The target is bacterial small ribosomal subunit protein bS16: MVKIRLRRMGSKFRPVYKIVAADARAPRDGKFIEALGHYNPNSKELVLNKELVEKWLSQGAKPTDTVANLLKKQK

The starting binder is a nanobody, numbered sequentially like the target: EVQLVESGGGLVQPGGSLRLSCAASGFDFALYTMSWVRQAPGKGLEWIGRILILGLTDYNPSLKSLVTISRDNSKNTLYLQMNSLRAEDTATYYCAKGRGIGGGGGYGLDGLDYWGQGTTVTVSS

Folding the sequences together gives this model.
Amino acid sequence: MVKIRLRRMGSKFRPVYKIVAADARAPRDGKFIEALGHYNPNSKELVLNKELVEKWLSQGAKPTDTVANLLKKQK
Amino acid sequence: EVQLVESGGGLVQPGGSLRLSCAASGFDFALYTMSWVRQAPGKGLEWIGRILILGLTDYNPSLKSLVTISRDNSKNTLYLQMNSLRAEDTATYYCAKGRGIGGGGGYGLDGLDYWGQGTTVTVSS
Repeated sequence: MVKIRLRRMGSKFRPVYKIVAADARAPRDGKFIEALGHYNPNSKELVLNKELVEKWLSQGAKPTDTVANLLKKQK
Repeated sequence: EVQLVESGGGLVQPGGSLRLSCAASGFDFALYTMSWVRQAPGKGLEWIGRILILGLTDYNPSLKSLVTISRDNSKNTLYLQMNSLRAEDTATYYCAKGRGIGGGGGYGLDGLDYWGQGTTVTVSS
């Protein structure tokens, strides 16, 4: 099963996240299939490749609750 | 408890324009793909197009020059803008709920599980 989830990047004091399609069995911060965007929780900057995100969603990929909430806020 | 209520239909002259609205309730609208479908009198269902969760659109190729689908997630409302209307565009127009996040999504009529009552558009001189 493929998930759309956050992958931690950046420093331990100022983490940023890559938004990725990954196998559900893979470690959160390990191997992933495709990068879909990034999210900075401090600045609230959210960048998505909308076409790639929609492709994975149409193929049945399931976002984590955190990612689903970010998608609801996207304009 | 899912409700979809279309409005904005009526009589319009050839060459005219019309915007239909669909008010949605009973589900988390922002997380669902939404479609417009029409049925001309005595004919089958014709899929018009869909709008995806992030706002990308897919259209029936035969209608893509005539229609624009948009959504306003803050108002739980789906829109269909139609331009350069012709007599053959006379139909009942339906708003339909597609699959949500994680359910995958079919093209066309696949995966449309809840439908509104429809609003009638008549294009006549």

Every structure and outcome here is a computed view of the interface, not a laboratory measurement.

Binder A30, in CDR1, only grazes target K72. After A30→L, does the binder hold the target more or less avidly?

Prediction: Less avidly, it seems. No reliable pose emerges, so poor tolerance of a larger side chain is only a guess.

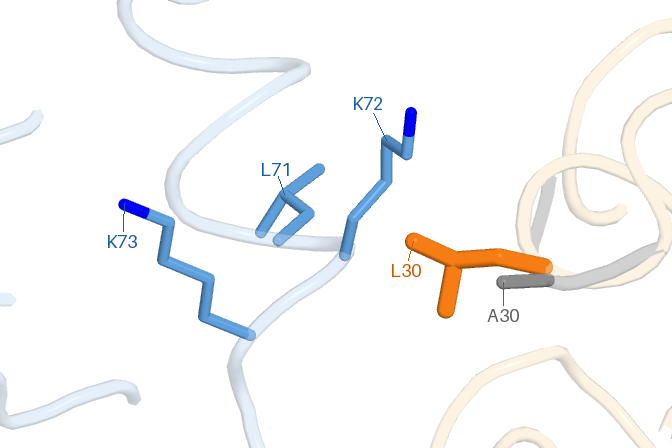
A30→L laid onto the parent's pose, with the old side chain gray, the new one orange and target L71, K72 and K73 blue. Here and below, any dashes link polar atoms that lie close in one sampled model; only those that persist from model to model count as bonds in the text.

Would A30→E, at the same spot beside target K72, bind more weakly than the parent, or more strongly?

Prediction: More weakly, most likely. Glutamate could in principle pair with lysine, but the mutant finds no convincing pose. Complementary charge apparently isn't enough here.

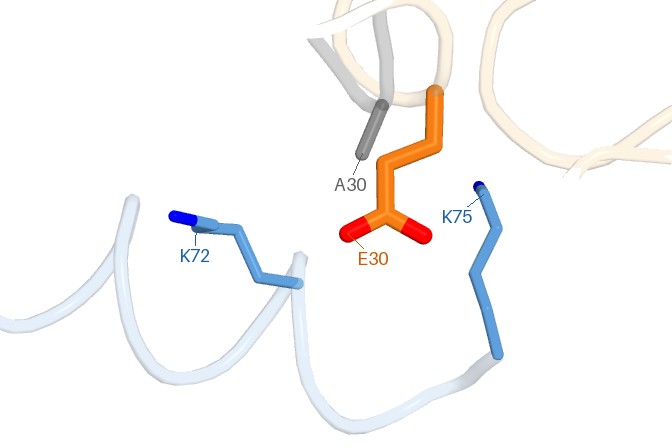
A30→E with target K72 and K75.

Binder G55, in CDR2, just brushes target E54. What happens to binding with G55→H?

Prediction: It improves, and this mutant becomes the parent. Histidine hydrogen-bonds to the backbone of target Q74 and rests against K75, while binder L54 gains target L48. The added side chain probably anchors the loop to the target's tail.

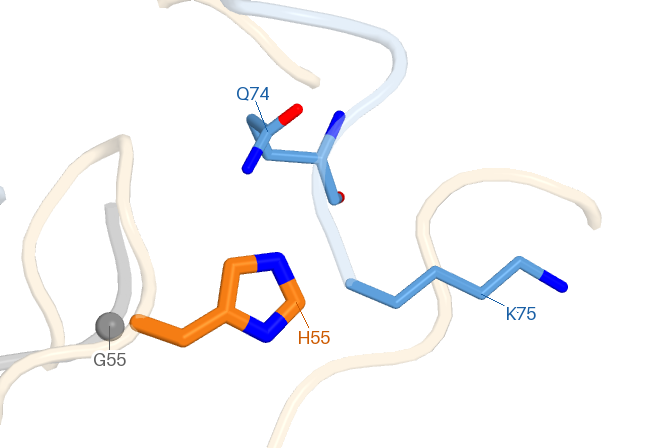
G55→H with target Q74 and K75.

Binder I53 hydrogen-bonds through its backbone to target E54. Is I53→K expected to strengthen or weaken binding?

Prediction: It should weaken it. The backbone bond survives, but the binder sits differently, suggesting that lysine fits this parent's arrangement poorly.

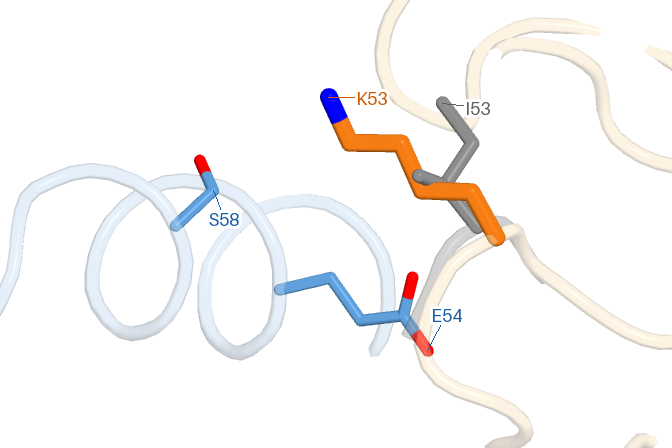
I53→K with target E54 and S58, the parent laid onto the new pose.

Binder D28 forms a salt bridge with target K72, L52 and I53 contact target E54, and L56 lies against target K50, E51 and E54. After D28→E/L52→Q/I53→P/L56→V, is binding more or less avid?

Prediction: Far less avid, with no dependable pose. Proline lacks the backbone NH that could bond to glutamate, but no single substitution can be blamed.

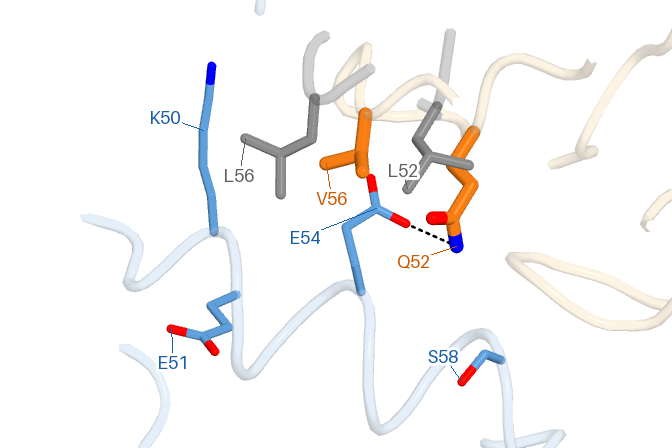
L56→V and L52→Q with target K50, E51, E54 and S58.

Binder L54 nestles among target L48, K50, V53, E54, L71 and Q74, its backbone bonded to E54. Would L54→W bind more weakly than the parent, or more strongly?

Prediction: More weakly, most likely. Tryptophan keeps those neighbors and bonds to the backbone of target L71 and Q74. However, binder positions 53 and 54 lose their backbone bonds to target E54, and H55 and L56 lose some packing. The ring may displace this version of the loop.

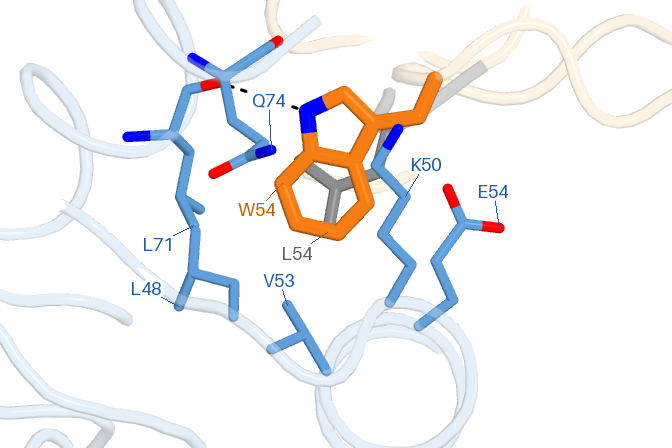
L54→W with target L48, K50, V53, E54, L71 and Q74.

Binder L56 leans on target K50, E51 and E54. What happens to binding if we go with L56→R?

Prediction: It gets weaker. Of those partners, arginine keeps only E54, adding a backbone bond to it. Binder L52 and I53 gain packing, but L54 loses target L48 and H55 loses target K75, apparently a poor trade.

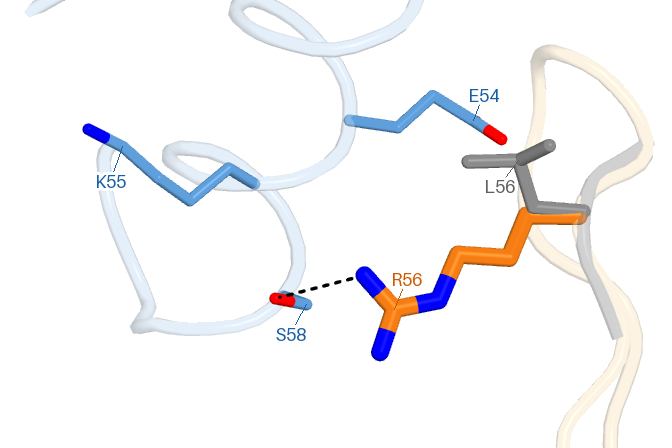
L56→R with target E54, K55 and S58, the parent laid onto the new pose.

Binder L52 and I53 contact target E54, L54 fills the patch around target V53 and L71, and G104 skims target L57, S58 and G60. Should L52→Y/I53→K/L54→S/G104→Q strengthen or weaken binding?

Prediction: It should weaken it. In a different pose, Y52 meets target K50, E51 and E54, while K53 and Q104 hardly engage. S54 bonds to target E54 but gives up leucine's hydrophobic packing, one plausible cost among these changes.

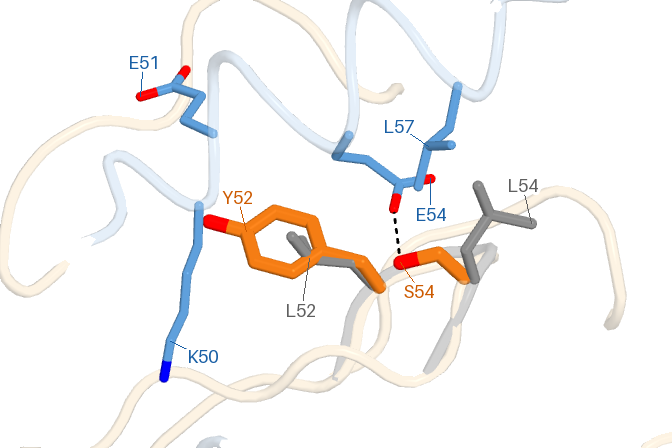
L54→S and L52→Y with target K50, E51, E54 and L57, the parent laid onto the new pose.

Binder G100, in CDR3, has no lasting contact with the target. After G100→N, is binding more or less avid?

Prediction: Less avid, it seems. Asparagine finds no partner either, and the mixed packing changes elsewhere don't explain the result.

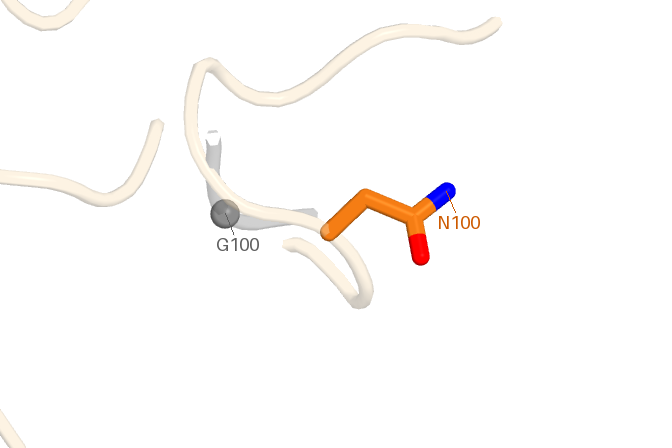
G100→N, with no target residue close enough to draw.

In the current parent, binder A30 rests against target K72. Would A30→Y bind more weakly or more strongly?

Prediction: Much more weakly, most likely, with no credible pose. Taken with leucine and glutamate, this suggests that position 30 needs to stay small.

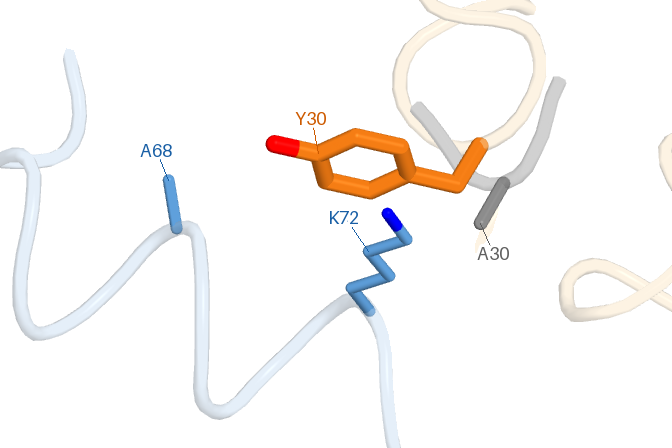
A30→Y with target A68 and K72.

Binder L31 also lies against target K72. What happens to binding with L31→G?

Prediction: It improves, and G31 joins H55 in the parent. Glycine scarcely reaches K72, but binder I101 now packs against that lysine. Removing bulk from CDR1 may let CDR3 settle closer.

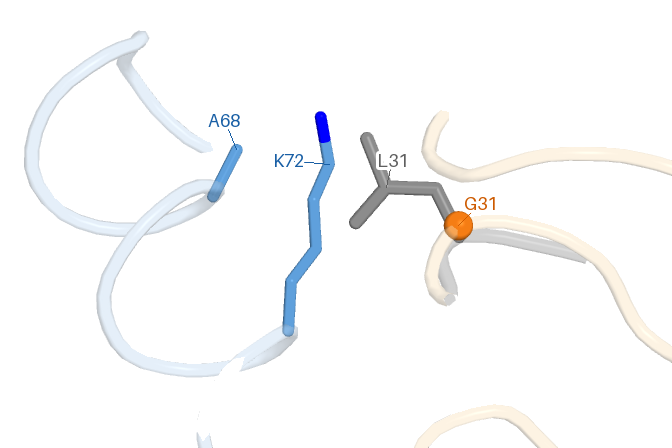
L31→G with target A68 and K72.

Binder L56 still touches target K50, E51 and E54. With G31 in place, is L56→R expected to strengthen or weaken binding?

Prediction: It should weaken it greatly. Arginine again holds only target E54. Despite some new contacts nearby, binder I53 loses its backbone bond and L54 loses target L48 and L71, which suggests a loosened hydrophobic anchor.

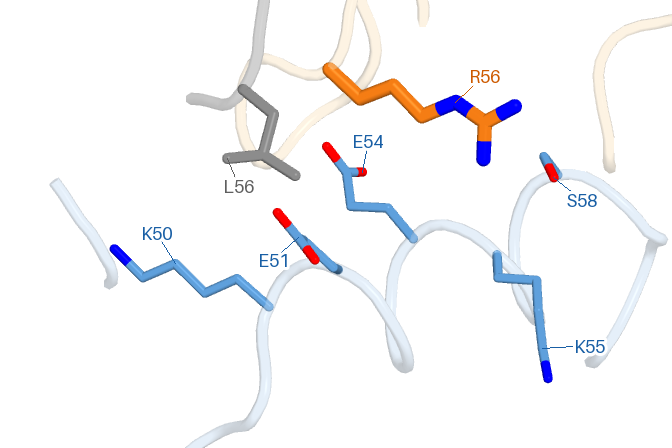
L56→R with target K50, E51, E54, K55 and S58.

Binder L52, I53, L54 and L56 all contact target E54, with L54 also reaching the hydrophobic patch. After L52→F/I53→K/L54→W/L56→R, does the binder hold on more or less avidly?

Prediction: More avidly, it seems, and this mutant becomes the parent. The pose shifts, and F52 covers target E54, L57 and S58. K53 bonds to the backbone of target K72 and Q74, while W54 fills the patch and bonds to the backbone of target K75. Binder R50, R56 and D58 all hydrogen-bond with target S58, and binder I101 gains target L71. Binder D28 loses its salt bridge, and A30 and H55 lose packing.

Three of these substitutions hurt when made singly. Together they probably suit the shifted pose, where the backbones of K53, W54 and R56 all bond to target E54. F52 is never tested alone, so it cannot take the credit.

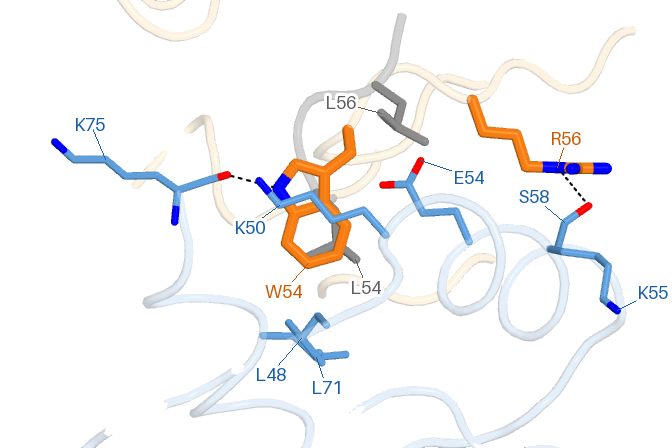
L54→W and L56→R with target L48, K50, E54, K55, S58, L71 and K75.

Binder R56 runs along target E54, K55 and S58, bonding to E54 and S58. Would R56→Y bind more weakly than the parent, or more strongly?

Prediction: More weakly, most likely. Tyrosine keeps the packing and the backbone bond, but neither it nor binder D58 bonds to target S58, and W54 loses target V53. Arginine's polar tip seems to offer something that bulk cannot.

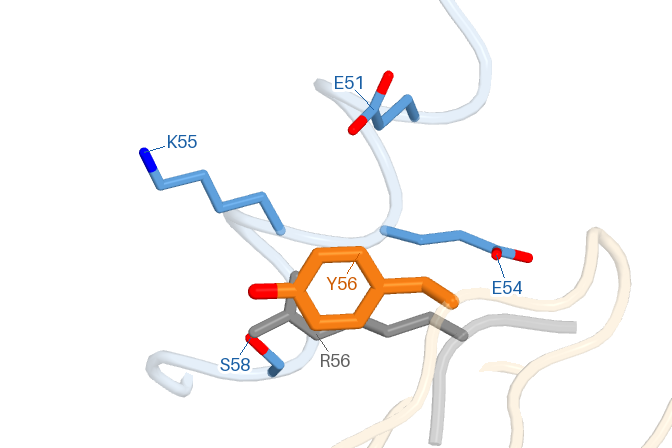
R56→Y with target E51, E54, K55 and S58.

Binder Y32 grazes target K72, while K53, W54 and R56 grip target E54 and, respectively, the tail, the hydrophobic patch and S58. What happens with Y32→D/K53→N/W54→H/R56→Y?

Prediction: Binding gets much weaker, and no trustworthy pose remains. Replacing three central residues probably dismantles the interface, though the individual effects cannot be separated.

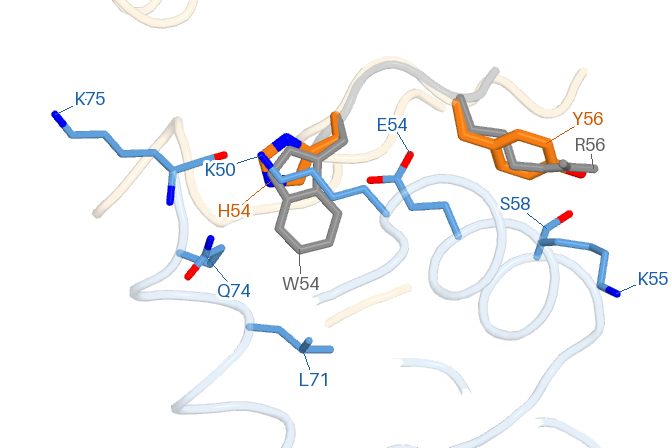
W54→H and R56→Y laid onto the parent's pose, with target K50, E54, K55, S58, L71, Q74 and K75.

Binder G103, in CDR3, lightly touches target L57. Is G103→V expected to strengthen or weaken binding?

Prediction: Neither; binding stays about the same, and the parent is kept. Valine only skims target L57 and G60, although binder I101 gains packing against L57. The position seems too peripheral to matter much.

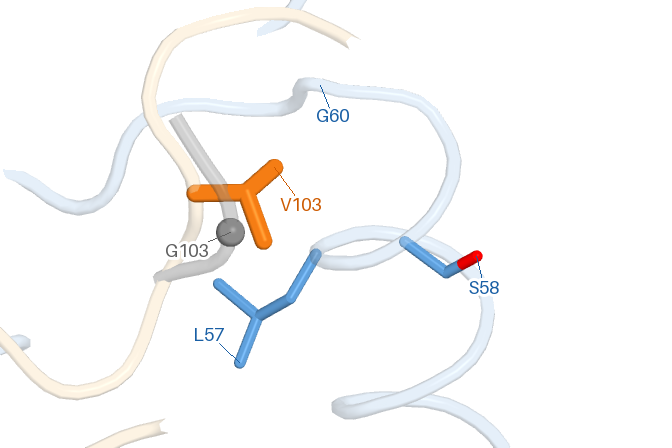
G103→V with target L57, S58 and G60.

The best design carries L31→G/L52→F/I53→K/L54→W/G55→H/L56→R and is predicted to bind far better than the start, with a confidently modelled interface: EVQLVESGGGLVQPGGSLRLSCAASGFDFAGYTMSWVRQAPGKGLEWIGRIFKWHRTDYNPSLKSLVTISRDNSKNTLYLQMNSLRAEDTATYYCAKGRGIGGGGGYGLDGLDYWGQGTTVTVSS

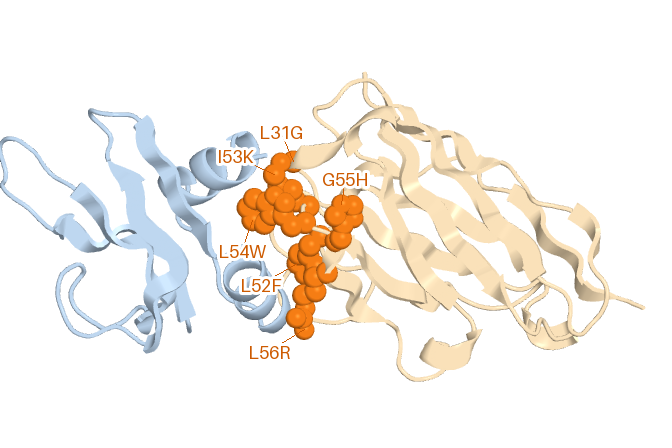
The whole final complex, with the target pale blue, the binder pale orange and the substituted side chains as orange spheres.

The predictions favor an interface carried by CDR2, with the backbone at binder positions 53, 54 and 56 bonded to target E54. They favor a large hydrophobic residue at 54 against target L48, V53 and L71. Tryptophan works there as part of a set: phenylalanine at 52 over target L57, lysine at 53 reaching the backbone of the target's tail, and arginine at 56 joining binder R50 and D58 around target S58. Histidine at 55 and glycine at 31 each help when introduced, and binder I101 adds hydrophobic contact with target L71.

The predictions argue against enlarging position 30, putting asparagine at 100, trading R56 for tyrosine, or introducing K53, W54 or R56 in isolation.